# Designing an antibody against ribosomal protein bL17

The target is large ribosomal subunit protein bL17 from Acinetobacter baylyi.

Target sequence: MRHRNSGVKLGRTSSHRKAMFQNLANSLFEHELIKTTVPKAKELRRVAEPLITLAKNDTVANRRLAFARTRSAATVGKLFTVLGPRYKERNGGYLRVLKAGFRAGDAAPMAYVELVDREVNTSAE

Starting Fv, with heavy (HC) and light (LC) chains each numbered sequentially: VH: QVQLVQSGAEVKKPGSSVKVSCKASGGNFNIDQISWVRQAPGQGLEYLGYIIPVVGKINYNEKFKGRVTITADKSTSTAYMELSSLRSEDTAVYYCARKDVYIDDGDDEDAVWGQGTMVTVSS VL: DVVMTQSPLSLPVTLGQPASISCRSSQSLLDVNGNNSLNWFQQRPGQSPRRLIYKGSNRDSGVPDRFSGSGSGTDFTLKISRVEAEDVGVYYCMQDYNLRWTFGQGTKLEIK

The predicted pose of the binder on its target:
């Protein structure tokens, strides 16, 4: 078969799950509001909130840790220049997980994940 | 302490519009679902729609789609419901109600209702 | 849209006797987490509605324990073990399964 570990060991299920949550975290930090399933939203909190805590103290070591976890220079830049300062005085609870109903088809419970105190446009323009 | 205060009673002519306000105090307006419900004299409760301000989600009862507009102003913690092309059948008490949408596996907060706004449509 | 059907629509009860109100939904209100999106409201004369029961069977804070909710899926019941004079009013079931609300027609409870 054309793909499937032919001669090379691939990562385990935990490596695939890690890559998915890296992408979710990067999307959350970029957009500050995303929609996903409730189980993913709850786990994303566990991945994303420590990154914000890390970003409160801008050091070379902490930037390297954040890059290792996100694999995104853009995300590290935003974490340390925008999000860390925004939440400096907040002790945890940087994300909210909100009801978003159920997905058509499989009725999967959906959630919005948003950064608290994010800039929300209050005008049409 | 969470409260909802609605605008005062209105008398309107057929064909006009009414806009009812619902000002929240206490709690966190942004994470509320603000729902609108009406009750014609001697009748049951009828859902009109909702807004969730934090995500900008709006939903309308299909019966009223095209006539109802629901908005929110986060800076004043106020939700609005506007009903257009009024008819005598739209004479009712209009309520707003809040229920937060925070995902919590524990107890829900109590639902909080506004005091109601009587809208009378007559010629 | 989900349709909610209550019975009876009128319920005269003698003080101190039990009362029971049925509510049926046109679709299941049971979610994948085992919660029913079914609420019971009381509206006393001249007042705004007050929630009594949420998630099918959970009593709100300050609601007397003579009120109980039961049922699952499509069939739900509100029971009052002993009706008191203050219980006069209209009772509504309400579903909020997908954040949208649908009310039953209401059950008017009166003291004989």
């Amino acid at each position: 078969m054309r793909h499937r570990n032919s001669g090379v060991k691939l990562g385990r299920t935990s490596s695939h799950r890690k890559a998915m949550f890296q992408n979710l975290a990067n999307s959350l930090f970029e957009h500050e509001l995303i929609k996903t399933t409730v189980p993913k939203a709850k786990e994303l909190r566990r991945v994303a909130e420590p990154l914000i805590t890390l970003a409160k103290n801008d050091t070379v070591a902490n930037r390297r840790l954040a890059f290792a976890r996100t694999r995104s220079a853009a995300t590290v830049g935003k974490l340390f220049t925008v999000l860390g300062p925004r939440y400096k005085e907040r002790n945890g609870g940087y994300l909210r997980v909100l009801k978003a109903g159920f997905r058509a088809g499989d009725a999967a419970p959906m959630a919005y994940v948003e950064l608290v105190d994010r800039e929300v446009n209050t005008s049409a323009e | 302490q969470v409260q909802l205060v609605q605008s005062g009673a209105e008398v309107k002519k057929p064909g006009s519009s009414v806009k009812v306000s619902c000002k929240a105090s206490g709690g966190n307006f942004n994470i509320d679902q603000i729902s609108w419900v009406r009750q014609a004299p001697g009748q049951g409760l009828e859902y009109l729609g909702y807004i969730i301000p934090v995500v900008g989600k709006i939903n309308y009862n299909e019966k009223f789609k095209g006539r109802v507009t629901i908005t929110a102003d986060k800076s004043t913690s106020t939700a609005y419901m506007e009903l257009s092309s009024l008819r005598s059948e739209d004479t009712a008490v209009y309520y707003c109600a809040r229920k937060d949408v925070y995902i919590d596996d524990g107890d829900d907060e109590d639902a909080v209702w506004g005091q109601g706004t009587m809208v009378t449509v007559s010629s | 849209d989900v349709v909610m059907t209550q019975s009876p629509l009128s319920l005269p009860v003698t003080l101190g006797q039990p009362a029971s109100i049925s509510c049926r939904s046109s679709q299941s209100l049971l979610d994948v987490n085992g919660n029913n999106s079914l609420n019971w409201f009381q509206q006393r004369p001249g007042q705004s509605p007050r929630r009594l029961i949420y998630k099918g069977s959970n009593r709100d804070s300050g609601v007397p324990d003579r009120f109980s909710g039961s049922g699952s899926g499509t069939d739900f019941t509100l029971k009052i073990s002993r009706v008191e004079a203050e219980d006069v009013g209209v009772y509504y079931c309400m579903q909020d399964y997908n954040l949208r609300w649908t009310f039953g027609q209401g059950t008017k409870l009166e003291i004989k």

Every structure and outcome here is a computed prediction, not a measurement.

## Design 1

Problem: Would HC V55L, K99M and V101I be expected to raise or lower binding?

Solution: Neither, most likely, so the start remains the parent sequence. HC Leu55 adds target Leu98 to its contacts with Leu33 and Tyr112. HC Ile101 keeps valine's contacts and adds packing against target Lys99, while HC position 99 makes no lasting contact either way. Extra packing brings no evident net gain.

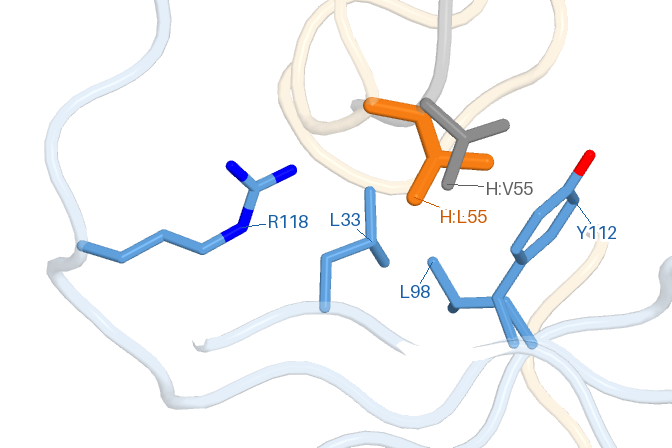
HC V55L near target Leu33, Leu98 and Tyr112, with the old side chain gray, the new orange and target residues blue. Dashes in these pictures mark polar contacts in a single prediction; only those that persist from model to model count as bonds in the text.

## Design 2

Problem: What would you expect from LC D31Y?

Solution: Expect stronger binding; this becomes the parent sequence. LC Asp31 lies against target Phe102, whereas the tyrosine meets target Lys99 in a shifted pose. The ring may suit lysine's long hydrocarbon stem, although the shift makes the cause uncertain.

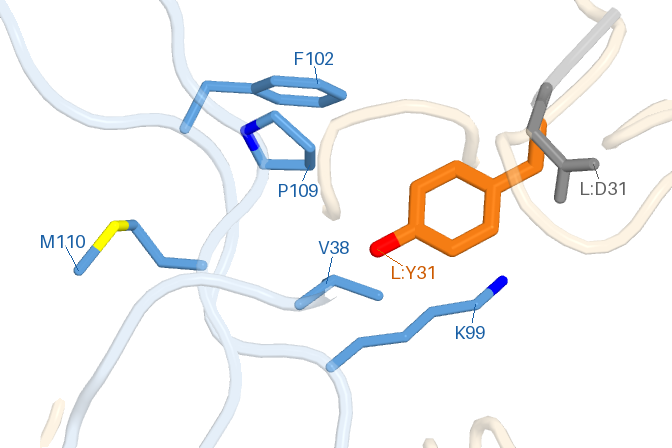
LC D31Y near target Lys99 and Phe102, with the old binder overlaid on the new pose.

## Design 3

Problem: Are HC V55I, V101I and Y102R together a help, a hindrance or neither?

Solution: A large predicted help, and all three carry forward. The partners stay the same: target Leu33 and Tyr112 for HC position 55, target Leu98 and Lys99 for 101, and target Arg96 and Leu98 for 102. These contacts neither explain the gain nor single out a substitution.

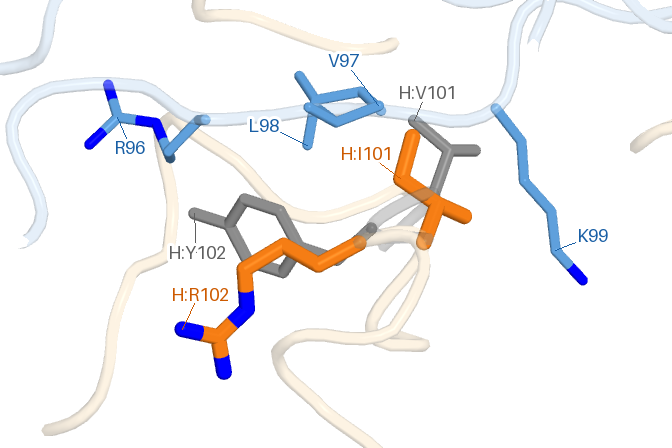
HC Y102R and V101I beside target Arg96 through Lys99.

## Design 4

Problem: Briefly, what do HC D100T, HC G106D and LC Y31D do to predicted binding?

Solution: They impair it greatly, so the parent sequence stays. LC position 31 keeps target Phe102 but loses Lys99. HC position 100, previously unengaged, only grazes that lysine, and HC position 106 still lacks a partner. Losing the tyrosine plausibly contributes, given Design 2, but the other substitutions may too.

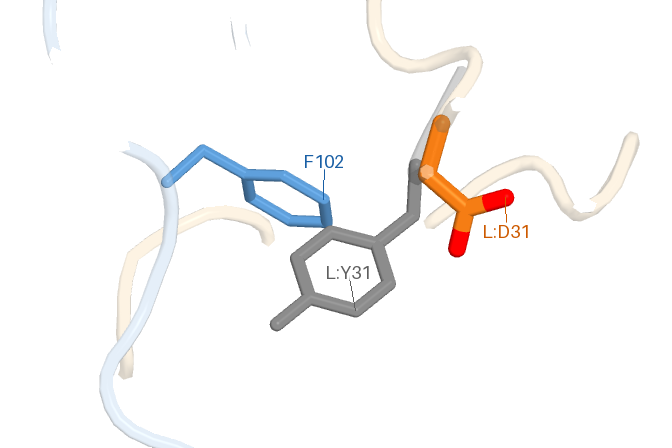
LC Y31D beside target Phe102, with the old binder overlaid on the new pose.

## Design 5

Problem: Does HC N30D make a weaker or a stronger binder?

Solution: Probably weaker, by prediction, and it is dropped. HC Asn30 has no stable contact, and the aspartate only brushes target Arg96, forming no salt bridge. The backbone hydrogen bond between HC Val54 and target Arg118 disappears, as does some LC packing, so any cost may be indirect.

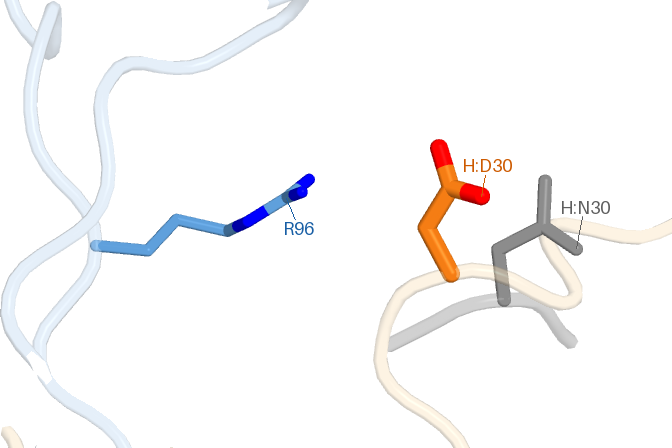
HC N30D beside target Arg96.

## Design 6

Problem: Relative to the parent sequence, would LC Y97V raise or lower binding?

Solution: It is expected to lower it, so tyrosine stays. LC Tyr97 rests against target Phe102, which valine hardly reaches. A short, branched side chain probably cannot replace the broad contact between two aromatic residues.

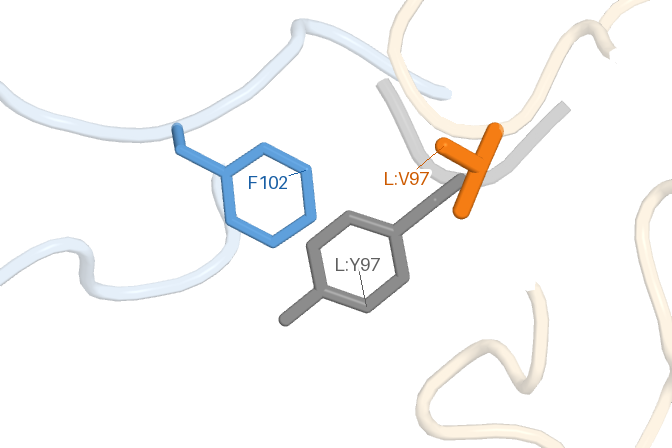
LC Y97V beside target Phe102.

## Design 7

Problem: What would you expect if HC I31S were applied?

Solution: Expect stronger binding; serine joins the parent sequence. HC Ile31 packs against target Arg96, while serine only skims Arg96 and Leu98. Neighbouring HC Asn30, however, gains a backbone hydrogen bond to that arginine. The smaller side chain may let the loop settle into this bond.

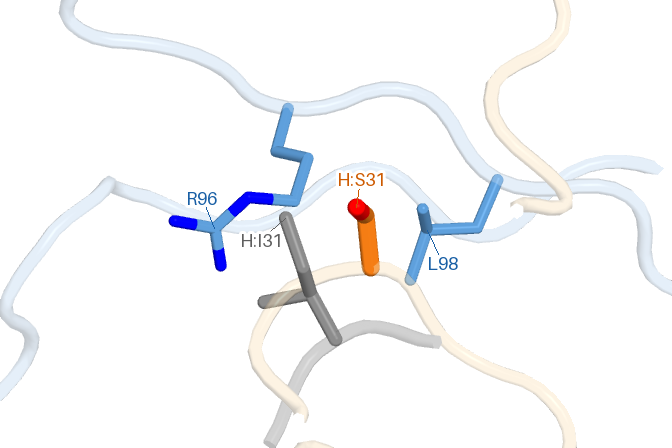
HC I31S beside target Arg96 and Leu98.

## Design 8

Problem: What is your verdict on HC D104F: help, hindrance or neither?

Solution: Neither, as modelled, and the parent sequence stands. HC Asp104 has no regular partner, whereas phenylalanine meets target Lys42, Arg45 and Val97. Meanwhile LC Tyr31 loses target Phe102, so gains and losses may cancel.

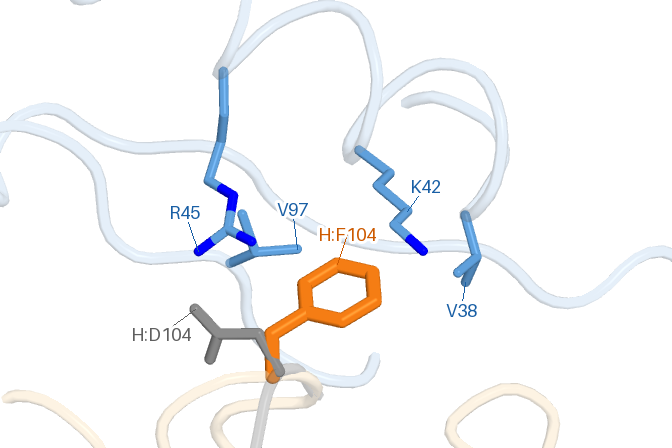
HC D104F among target Val38, Lys42, Arg45 and Val97.

## Design 9

Problem: Briefly, how does HC N30D affect binding with HC Ser31 present?

Solution: It has no clear predicted effect and is not kept. Aspartate loses asparagine's packing against target Arg96 but retains the backbone hydrogen bond. Comparison with Design 5 suggests that a substitution's effect can depend on its neighbour, though the negative charge helps in neither setting.

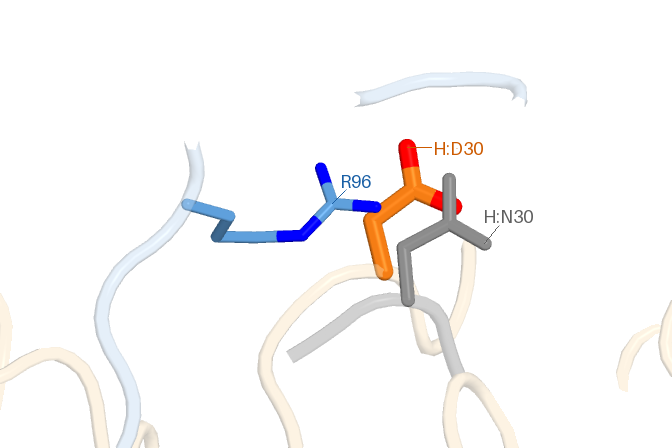
HC N30D next to target Arg96.

## Design 10

Problem: Do HC I101V, HC R102Y and LC Y31D make a weaker or a stronger binder?

Solution: A weaker one, by prediction; none is kept. HC Val101 preserves the backbone bond with target Lys99. HC position 102 still makes only light contacts, trading target Arg96 for Arg45 and Lys99, and LC position 31 loses target Lys99. This design cannot apportion the loss among the three reversions.

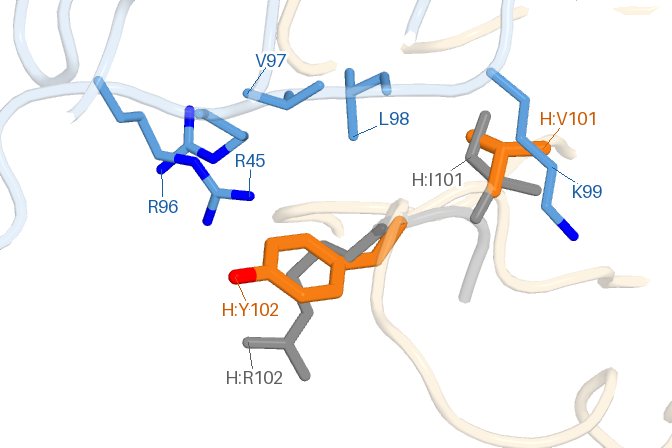
HC I101V and R102Y near target Arg45 and Arg96 through Lys99.

## Design 11

Problem: Would HC I101M, HC R102M and LC V32M raise or lower binding?

Solution: They are expected to lower it sharply and are discarded. Each methionine packs more extensively: HC Met101 against target Lys99, HC Met102 against target Arg96 and Leu98, and LC Met32 against target Ala107 and Ala108 as well as Pro109. Yet HC Asn30 and Val54 lose their backbone hydrogen bonds, which flexible hydrophobic contacts may not repay.

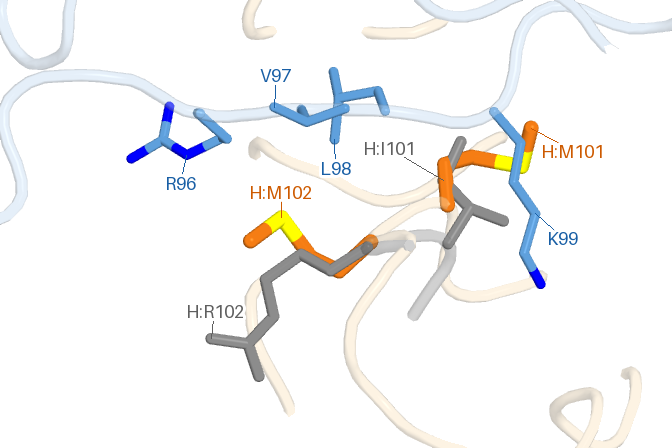
HC I101M and R102M beside target Arg96 through Lys99.

## Design 12

Problem: What would you expect from HC R102Y alone?

Solution: Expect much weaker binding, so arginine stays. HC Arg102 lightly touches target Arg96, Val97 and Leu98, while tyrosine grazes Val97 through Lys99. The pose shifts, and HC Asn30 and Val54 lose their backbone bonds. Arginine may help maintain the pose, though its sparse contacts do not show how.

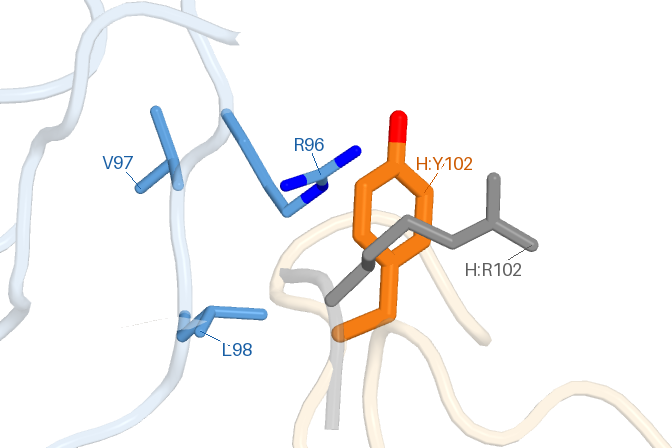
HC R102Y beside target Arg96, Val97 and Leu98.

## Design 13

Problem: Are HC I55T, K57D and R102W a help, a hindrance or neither?

Solution: A predicted hindrance; the parent sequence stands. HC Thr55, smaller and more polar than isoleucine, loses target Leu33. Two faint contacts firm up: HC Asp57 hydrogen-bonds to target Tyr112, and HC Trp102 lies against target Arg96 and Leu98. HC Asn30 and Val54 again lose their backbone bonds. Removing arginine may contribute, but its effect is not isolated here.

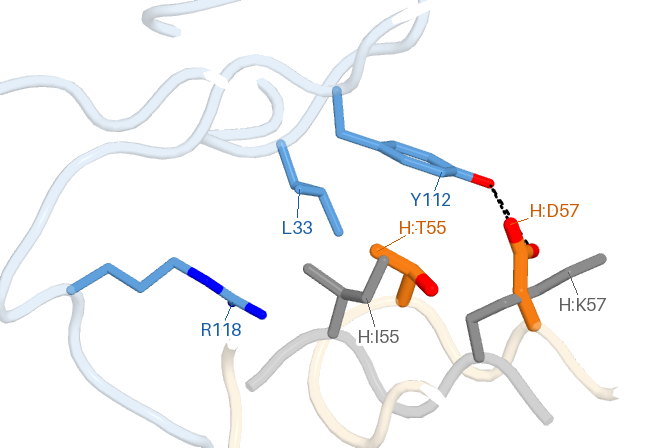
HC I55T and K57D near target Leu33, Tyr112 and Arg118.

## Design 14

Problem: Briefly, what does HC N30S do to binding?

Solution: Little or nothing, by prediction, and asparagine stays. Serine gives up packing against target Arg96 but keeps the backbone hydrogen bond. As in Design 9, the backbone seems to matter more here than the side chain.

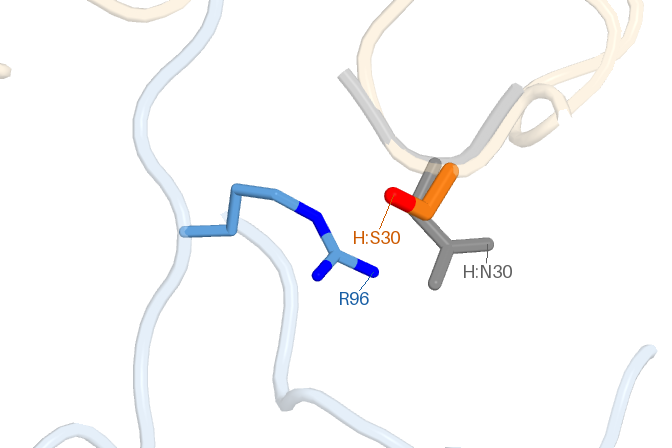
HC N30S beside target Arg96.

## What the target wants

The best design comes from Design 7 and carries HC I31S, V55I, V101I and Y102R with LC D31Y. It is predicted to bind far better than the start, with moderate confidence in its modelled interface.

Final sequence: VH: QVQLVQSGAEVKKPGSSVKVSCKASGGNFNSDQISWVRQAPGQGLEYLGYIIPVIGKINYNEKFKGRVTITADKSTSTAYMELSSLRSEDTAVYYCARKDIRIDDGDDEDAVWGQGTMVTVSS VL: DVVMTQSPLSLPVTLGQPASISCRSSQSLLYVNGNNSLNWFQQRPGQSPRRLIYKGSNRDSGVPDRFSGSGSGTDFTLKISRVEAEDVGVYYCMQDYNLRWTFGQGTKLEIK

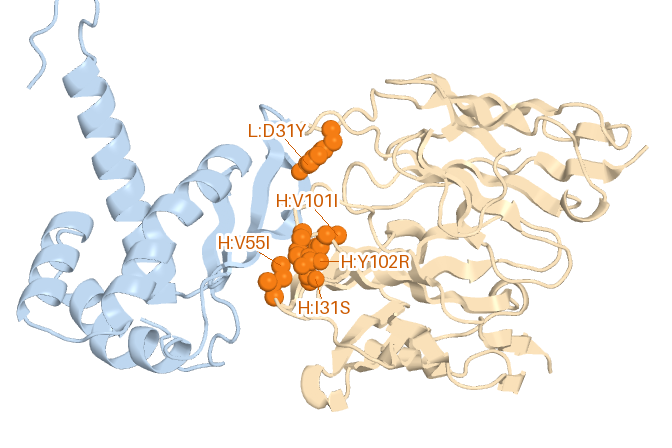
The final complex, with the target pale blue, the binder pale orange and side chains that differ from the start as orange spheres.

The predictions favor backbone pairing of HC Ile101 and Ile103 with target Lys99 and Val97, respectively, with both side chains covering target Leu98. A hydrophobic residue such as HC Ile55 suits target Leu33 and Tyr112. Tyrosines are favored at LC positions 31 and 97, around target Lys99 and Phe102, with LC Val32, Asn98 and Leu99 completing that side of the interface.

Single substitutions also favor arginine over tyrosine at HC position 102 and serine over isoleucine at HC position 31, despite their light contacts. With that serine present, HC position 30 tolerates asparagine, aspartate or serine while its backbone bonds to target Arg96.

The predictions argue against replacing HC Arg102 or either of those LC tyrosines, and they do not reliably reward added hydrophobic contact. They also disfavor disturbing the bond between HC Val54 and target Arg118: every design predicted to be weaker loses it, although that may be a symptom rather than a cause.